Researcher: A helix of the target, a chemosensory protein from Obtectomera, presents a tyrosine that two loops of our starting nanobody touch. Both chains are numbered sequentially, without antibody numbering.

Target: MTFLKCILGLGKCTAEGRELKSHITDALENECAKCTEKQKDGVKYVMKHMIKYKVDDWKKLTDKYDPENKYRTKYENQLREVEA

Starting nanobody: QVQLVESGGGSVQAGGSLRLSCVASGDTLSILTVGWFRQAPGKEREGVAALLAFSGSTYYADSVKGRFTVSLDNAKNTVYLQMNSLKPEDTALYYCAALTRELRLTLDPEEYDYWGQGTQVTVSA

In silico complex, binder last:
Amino acid sequence: MTFLKCILGLGKCTAEGRELKSHITDALENECAKCTEKQKDGVKYVMKHMIKYKVDDWKKLTDKYDPENKYRTKYENQLREVEA
Amino acid sequence: QVQLVESGGGSVQAGGSLRLSCVASGDTLSILTVGWFRQAPGKEREGVAALLAFSGSTYYADSVKGRFTVSLDNAKNTVYLQMNSLKPEDTALYYCAALTRELRLTLDPEEYDYWGQGTQVTVSA
């Protein structure tokens, strides 16, 4: 995904990518302390998506922004969608 | 696998309004952007409106800006297209489409990988 390169600082960001980067990094560094409720919902949506469909990309993201695993496992436990 | 089903099409007189619905099912969490497209007979499919699932951000074709509004109801996995001030030129088969491969707000149909079967909108003079 091109937006992953943007968030990791490895490529250019679209306007959509910059918006996501600001909030998803706050989610992983500070448990979204700077997010509005709407922004928390949007970030959770993207994290659910990555945990389910892009687990390798999720690992790269959390290794960079949450290397001490302060929040990663909590998010994985809270947001992993059970397949029916 | 994402399944999309449009509804709400019909016939109206110019100046009228219709609301289209697009119900998503299957791997709905894979959806990053939902788009509305239309195709009139003998014409190419053109983008009408798009909505980013995570933020609610929207983008509209110039021909419909100010008249059409796209919105999302996450609880129902449904995207709506509210069409106001309809013109005969809006007559087309309207499609809902989902983009799952990239986080982009775009009206380029080549970017979208899942499509509904379409719902007919007919606007008479």

Modeller: That is the target's Tyr45, which meets the binder's CDR1 and CDR2, while CDR3 reaches the target's N-terminus and Glu16. Every structure and binding effect here is computed, not measured.

Researcher: Each step changes the running best, initially the starting nanobody. Tighter or looser binding with aspartate in place of Ser55?

Modeller: Much looser, by prediction. This CDR2 serine grazes the target's Glu19 and Lys38, and the variant has no reliable pose. A carboxylate beside Glu19 is probably repelled.

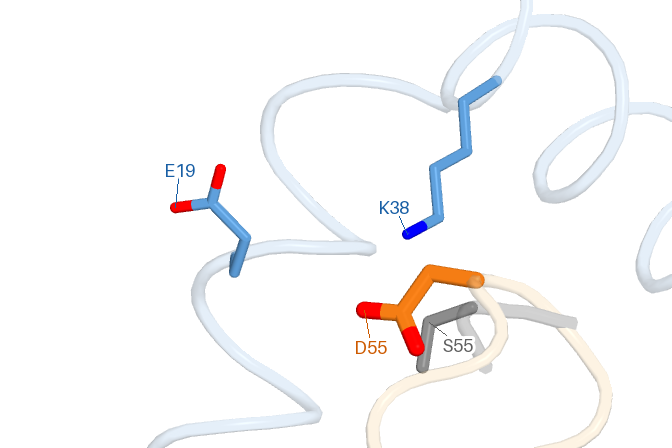
Aspartate in place of Ser55 near Glu19 and Lys38, with the old side chain gray, the new one orange and target residues blue. Dashes in these pictures mark polar contacts in a single prediction; the text counts only contacts that most of the models share.

Researcher: Does the binder bind better with isoleucine in place of Glu102?

Modeller: No, it is predicted to be far worse. The CDR3 glutamate packs against the target's Thr2 and hydrogen-bonds to its side chain and backbone. Isoleucine's side chain cannot make such bonds, which may be why no dependable pose emerges.

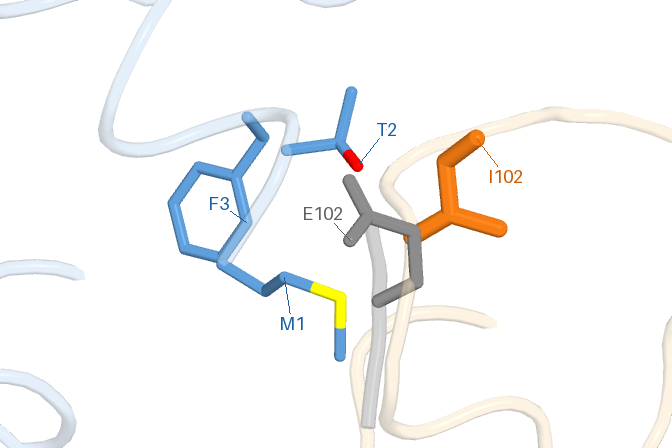
Isoleucine in place of Glu102, beside the target's Met1, Thr2 and Phe3.

Researcher: Does isoleucine in place of Leu29 strengthen the hold?

Modeller: No, predicted binding stays roughly where it was, so leucine remains. This CDR1 residue lies against the target's Tyr45, Lys48, His49, Lys52 and Tyr53, with a backbone hydrogen bond to His49. Isoleucine keeps everything except Lys52, which forms a salt bridge with the binder's Asp27. CDR3 loses contacts with the target's Glu16, and the changes seem to balance.

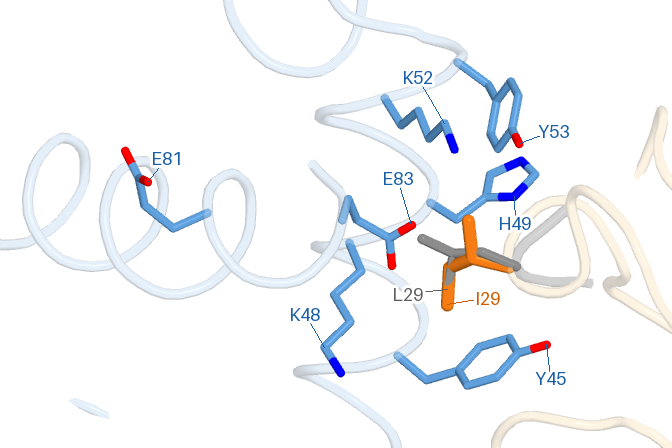
Isoleucine in place of Leu29, among the target's Tyr45, Lys48, His49, Lys52 and Tyr53.

Researcher: I need a binder at least as good as the running best. Does valine in place of Ala53 clear that bar?

Modeller: Yes, it surpasses it in the prediction and becomes the running best. Both residues rest on the target's Tyr45 from CDR2, but valine's extra methyl groups plausibly cover more of the ring.

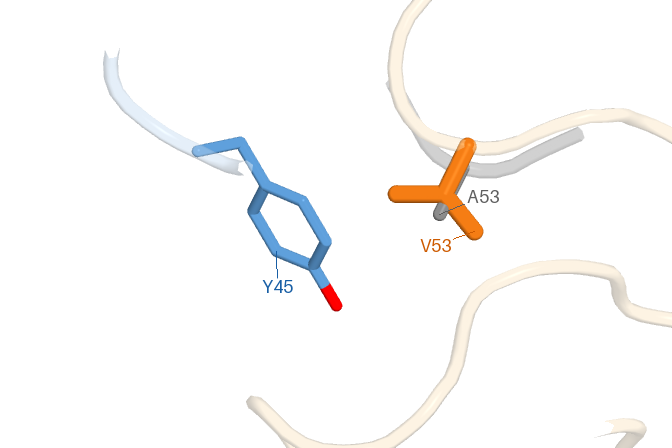
Valine in place of Ala53, beside the target's Tyr45.

Researcher: True or false: isoleucine in place of Leu103 would favor binding.

Modeller: False; computed binding is about the same, and leucine stays. From CDR3, leucine touches the target's Phe3, Glu16 and Leu20, whereas isoleucine touches Phe3 and Val46. This largely hydrophobic patch appears to accept either shape.

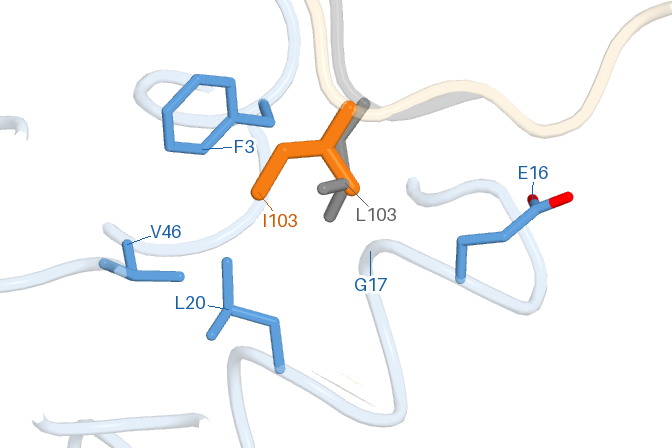
Isoleucine in place of Leu103, with the target's Phe3, Glu16, Leu20 and Val46.

Researcher: Is arginine in place of Leu103 affinity-enhancing, affinity-reducing or neutral?

Modeller: Strongly affinity-reducing, as modelled. Leucine's packing gives way to no credible pose. Although the target's Glu16 is nearby, a long, charged side chain probably sits poorly against its Phe3 and Leu20.

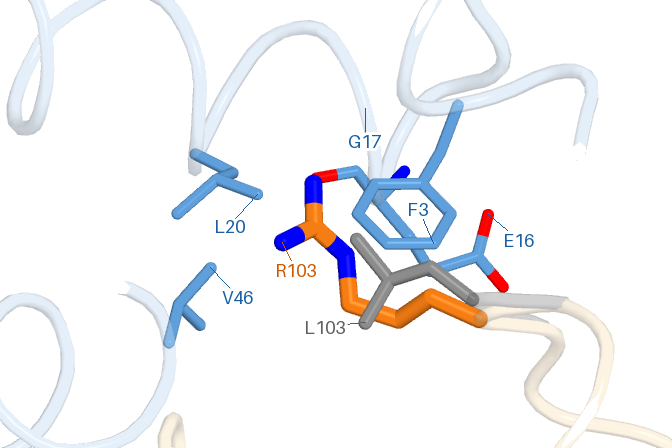
Arginine in place of Leu103, laid onto the earlier pose near the target's Phe3, Glu16 and Leu20.

Researcher: Tighter or looser with arginine in place of Asp27?

Modeller: Tighter, the prediction says, and it joins Val53 in the running best. Old and new CDR1 residues both contact the target's Tyr53. Arginine's long chain and flat, charged tip may suit an aromatic ring better, though the contacts alone do not explain the gain.

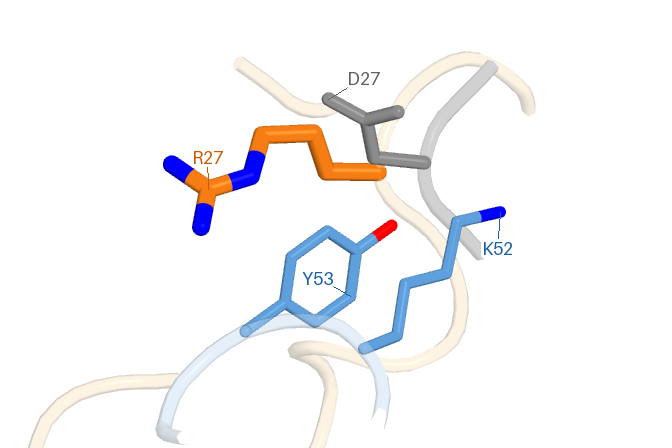
Arginine in place of Asp27, by the target's Lys52 and Tyr53.

Researcher: Does it bind better with tyrosine in place of Phe54?

Modeller: No, it is expected to bind worse, so phenylalanine stays. That CDR2 ring nestles against the target's Glu19, Leu20, Gly42 and Val46; tyrosine retains only Leu20 and Gly42. The binder's Glu102 also loses its hydrogen bonds to the target's Thr2 and Phe3, as CDR3 picks up Thr14. The hydroxyl may be awkward in this mostly nonpolar hollow.

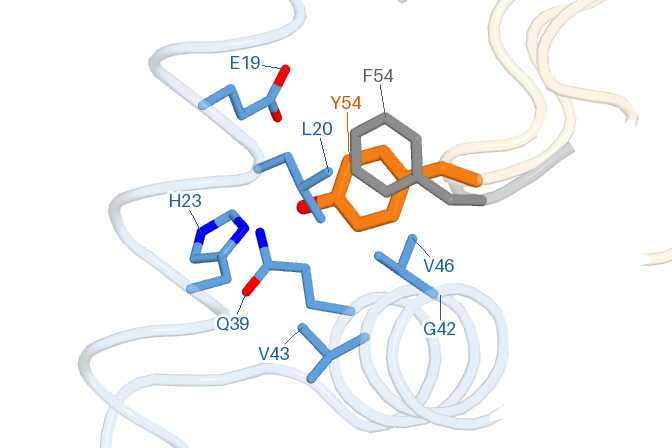
Tyrosine in place of Phe54, among the target's Glu19, Leu20, Gly42 and Val46.

Researcher: Does asparagine in place of Ser30 strengthen the hold?

Modeller: No, predicted binding gets weaker, and serine stays. In CDR1, serine only brushes the target's His49 and Tyr53. Asparagine gains a hydrogen bond to His49, but the binder's Glu102 loses its packing on the target's Thr2 and its bond to the Phe3 backbone. The local gain apparently costs more elsewhere.

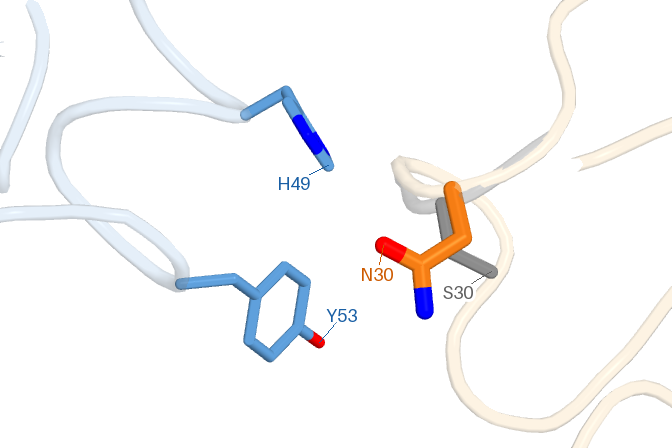
Asparagine in place of Ser30, near the target's His49 and Tyr53.

Researcher: Take asparagine in place of Ser55, aspartate in place of both Arg101 and Glu102, and isoleucine in place of Leu103. Does that at least match the running best?

Modeller: Yes, it is predicted to surpass it, and all four are carried forward. Asn55 packs against and hydrogen-bonds to the target's Glu19, which serine merely grazed. Position 101 stays marginal, brushing the target's Phe3 instead of Met1. Asp102 keeps the Thr2 packing and Phe3 backbone bond but drops the bonds to Thr2. Ile103 keeps Phe3 and Glu16 but leaves Leu20. The new Glu19 bond is a tempting explanation, but no single substitution can take the credit.

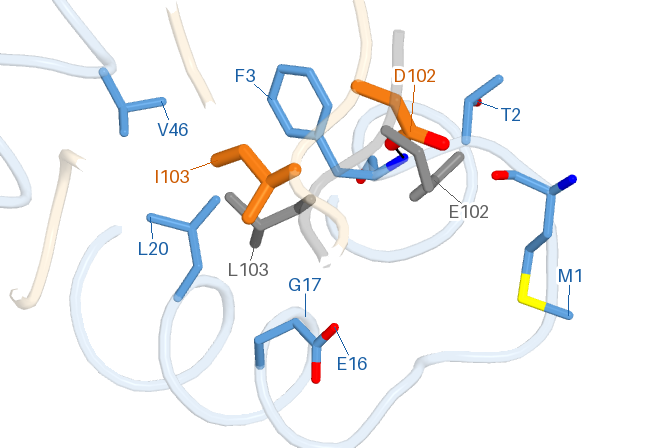
Isoleucine in place of Leu103 and aspartate in place of Glu102, near the target's Thr2, Phe3 and Glu16.

Researcher: True or false: leucine in place of Asp102 would favor binding.

Modeller: False; it would heavily disfavor predicted binding. Leucine gives up the target's Thr2 and the Phe3 backbone bond, and only skims Met1. Together with the earlier isoleucine, this suggests that the N-terminus needs a hydrogen-bonding partner here.

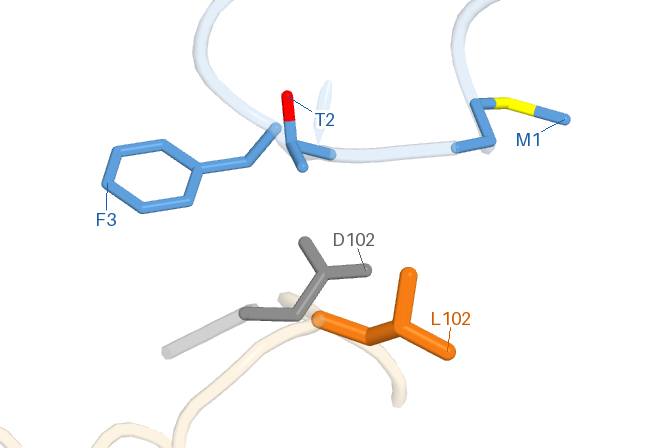
Leucine in place of Asp102, beside the target's Met1, Thr2 and Phe3.

Researcher: How would you classify tryptophan in place of Leu29?

Modeller: Sharply affinity-reducing in the prediction. Tryptophan keeps the target's His49 and Tyr53 and reaches Lys54, but loses Tyr45, Lys48, Lys52 and the backbone bond. The pose shifts, and the binder's Arg27 and Ser30 leave Tyr53, although its Asp101 gains bonds to the target's Thr2. The indole is probably too bulky for a space that takes leucine or isoleucine.

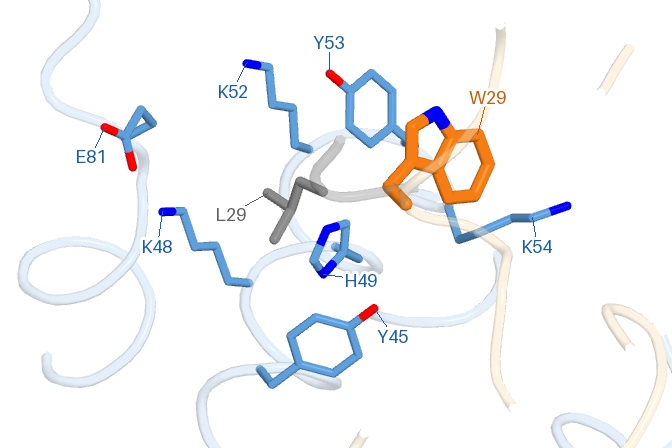
Tryptophan in place of Leu29, with the target's Tyr45, His49, Tyr53 and Lys54.

Researcher: Tighter or looser with serine in place of Thr100?

Modeller: Far looser, as computed. This CDR3 threonine hardly touches the target's His49, and serine has no lasting contact. Yet the binder's Thr28 loses its backbone bond to the target's Tyr45, and Leu29 loses Lys48 and Lys52, while CDR3 forms new backbone bonds. Threonine may support the loops' shape, since its direct contact explains little.

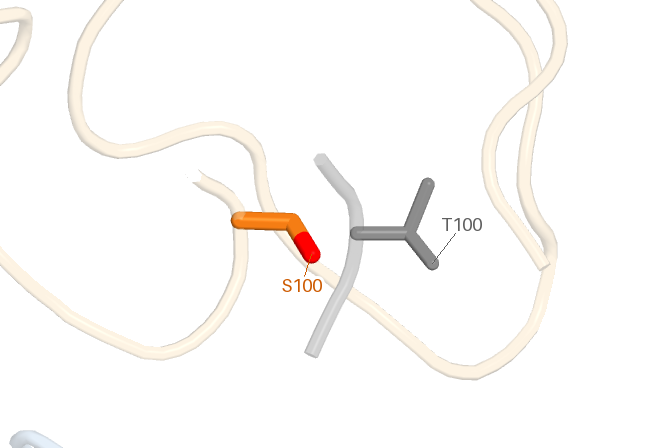
Serine in place of Thr100, with no target residue close enough to be drawn.

Researcher: Does it bind better with histidine in place of Asn55?

Modeller: No, much worse by prediction. Like asparagine, histidine packs against and hydrogen-bonds to the target's Glu19. However, the binder's Leu32 loses the target's Phe3, and Leu105 loses its backbone bond to Glu16. The larger ring may keep its bond only by displacing the binder.

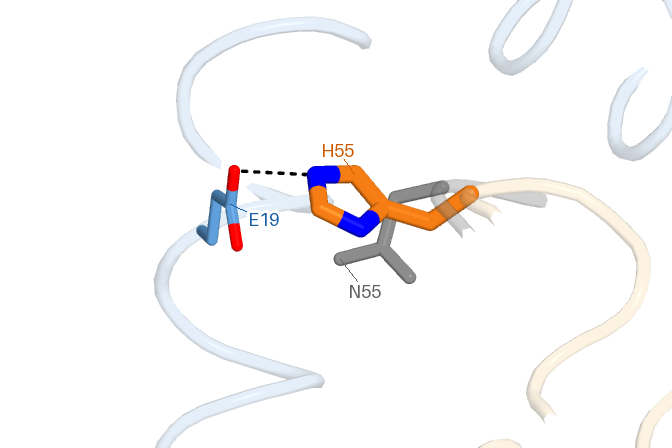
Histidine in place of Asn55, beside the target's Glu19.

Researcher: Is the hold stronger with aspartate in place of Ser30, methionine in place of Ile31, phenylalanine in place of Leu52 and serine in place of Val53?

Modeller: No, modelled binding gets much weaker. Asp30 trades packing on the target's Tyr53 for a hydrogen bond to Tyr45, while Met31 loses the backbone bond to Tyr45. Phe52 still touches the target's Glu16, but Ser53 leaves Tyr45 and just grazes Lys38. The pose moves, and the binder's Leu29 loses much of its packing. Disturbed contacts around Tyr45 could be responsible, but the substitutions cannot be separated.

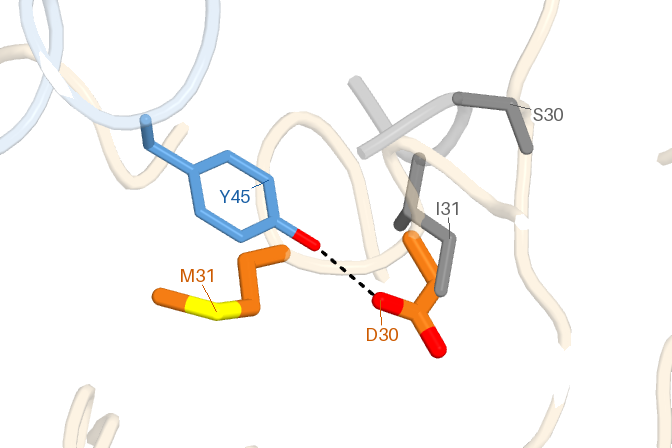
Aspartate in place of Ser30 and methionine in place of Ile31 near the target's Tyr45, with the old binder laid onto the new pose.

Researcher: Consider aspartate in place of Arg27, serine in place of Asp102, leucine in place of Ile103 and asparagine in place of Asp113. Is that at least as good as the running best?

Modeller: No, the prediction falls far short. Asp27 adds a salt bridge to the target's Lys52 and a hydrogen bond to Tyr53. Ser102 lets go of the target's Thr2 and Phe3, Leu103 swaps Glu16 for Leu20, and position 113 in CDR3 makes no stable contact either way. Losing the acid at 102 fits earlier steps, but arginine's removal may also matter.

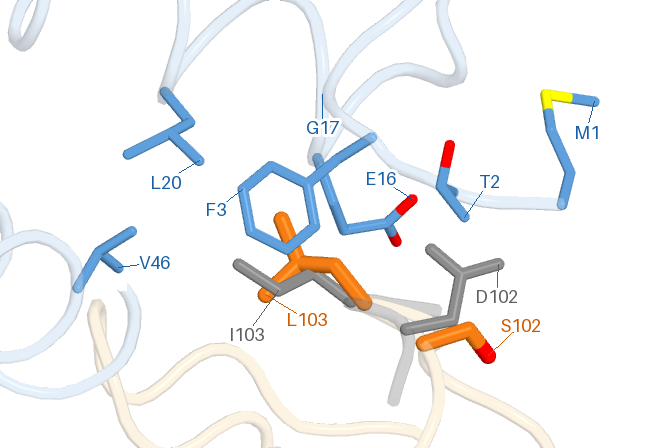
Leucine in place of Ile103 and serine in place of Asp102, near the target's Met1, Thr2, Phe3 and Leu20.

Researcher: True or false: binding would be favored by aspartate in place of Arg27, phenylalanine in place of Leu32, serine in place of Asn55 and leucine in place of Ile103.

Modeller: False; predicted binding suffers greatly. Asp27 hydrogen-bonds to the target's Tyr53, Phe32 in CDR1 adds Met1 to leucine's contacts with Phe3 and His49, and Leu103 adds Leu20. But Ser55 exchanges Glu19 for a backbone bond to Lys38, and the binder's Leu29 loses His49, Lys52 and Tyr53. Those losses seem to dominate, whichever substitution causes them.

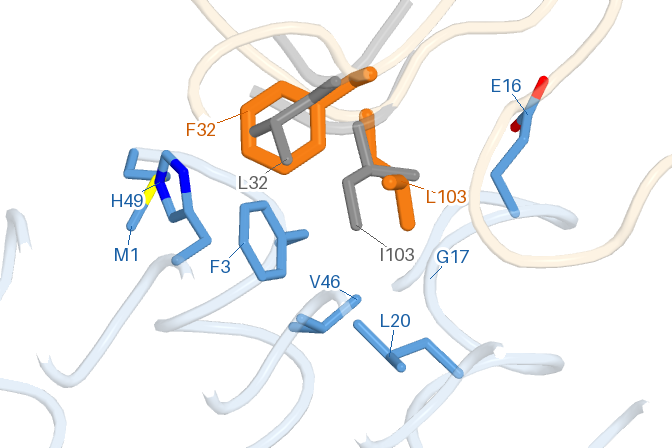
Leucine in place of Ile103 and phenylalanine in place of Leu32, with the target's Met1, Phe3, Leu20 and His49.

Researcher: How would you classify glycine in place of Asn55?

Modeller: Markedly affinity-reducing, by computation. With no side chain, the packing and hydrogen bond to the target's Glu19 vanish. CDR1 also sheds contacts with the target's Lys52, Tyr53 and Phe3, despite new bonds from the binder's Asp101 to Thr2. Glycine may loosen CDR2 as well.

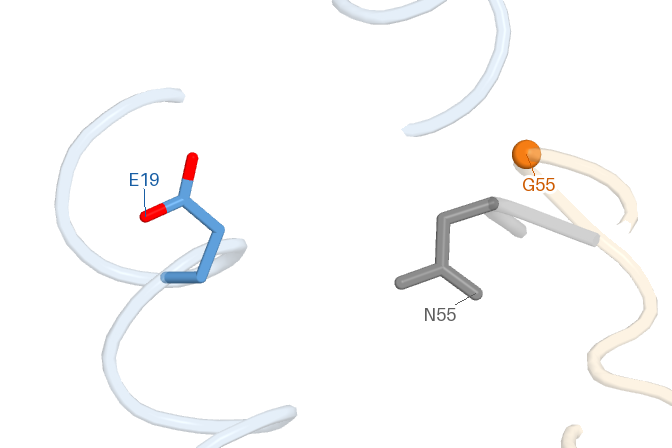
Glycine in place of Asn55, near the target's Glu19.

Researcher: Tighter or looser with tyrosine in place of Arg27, glycine in place of Phe54, isoleucine in place of Asp101 and arginine in place of Leu105?

Modeller: Much looser in the prediction, with no trustworthy pose. The original residues respectively touch the target's Tyr53, pack against Leu20, Gly42 and Val46, brush Phe3, and bond through the backbone to Glu16. Removing the binder's Phe54 ring is a plausible cause, but it is not isolated.

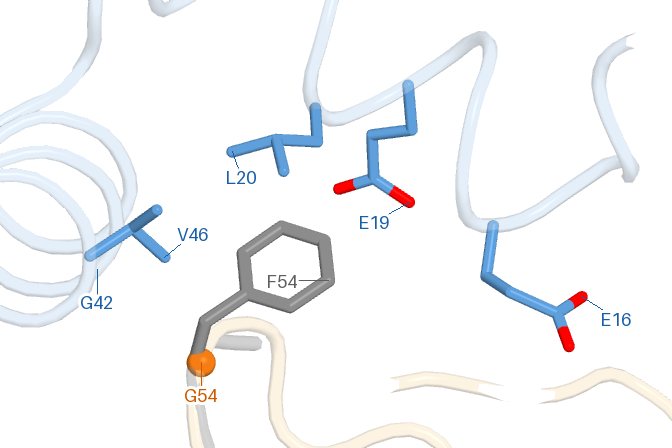
Glycine in place of Phe54, laid onto the earlier pose near the target's Leu20, Gly42 and Val46.

Researcher: Which design is best overall?

Modeller: The one with Arg27, Val53, Asn55, Asp101, Asp102 and Ile103. It is predicted to bind far better than the start, with a confidently modelled interface.

Its sequence: QVQLVESGGGSVQAGGSLRLSCVASGRTLSILTVGWFRQAPGKEREGVAALLVFNGSTYYADSVKGRFTVSLDNAKNTVYLQMNSLKPEDTALYYCAALTDDIRLTLDPEEYDYWGQGTQVTVSA

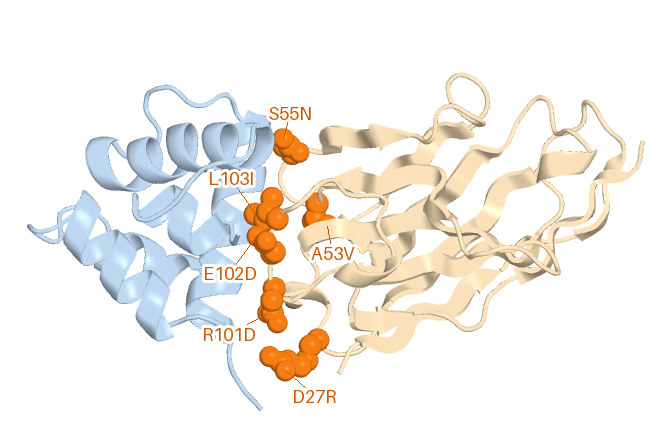
The whole final complex, target pale blue and binder pale orange, with side chains that differ from the start as orange spheres.

Researcher: What does this target want from a binder?

Modeller: The predictions favor hydrophobic side chains of the right size. That means leucine or isoleucine at binder position 29, along the target's helix from Tyr45 to Tyr53; valine at 53, on Tyr45; phenylalanine at 54, over Leu20, Gly42 and Val46; and leucine or isoleucine at 103, against Phe3. Around these, they favor arginine at 27 by the target's Tyr53, asparagine at 55 facing Glu19, and an acid at 102 bonding to the N-terminal backbone. Ser30 and Thr100 are best retained, along with the backbone bonds to the target's Tyr45, His49 and Glu16.

They disfavor tryptophan at 29, tyrosine at 54, arginine at 103, aliphatic side chains at 102, and aspartate, histidine or glycine at 55. A new hydrogen bond offers no assurance of better predicted binding when contacts elsewhere are lost.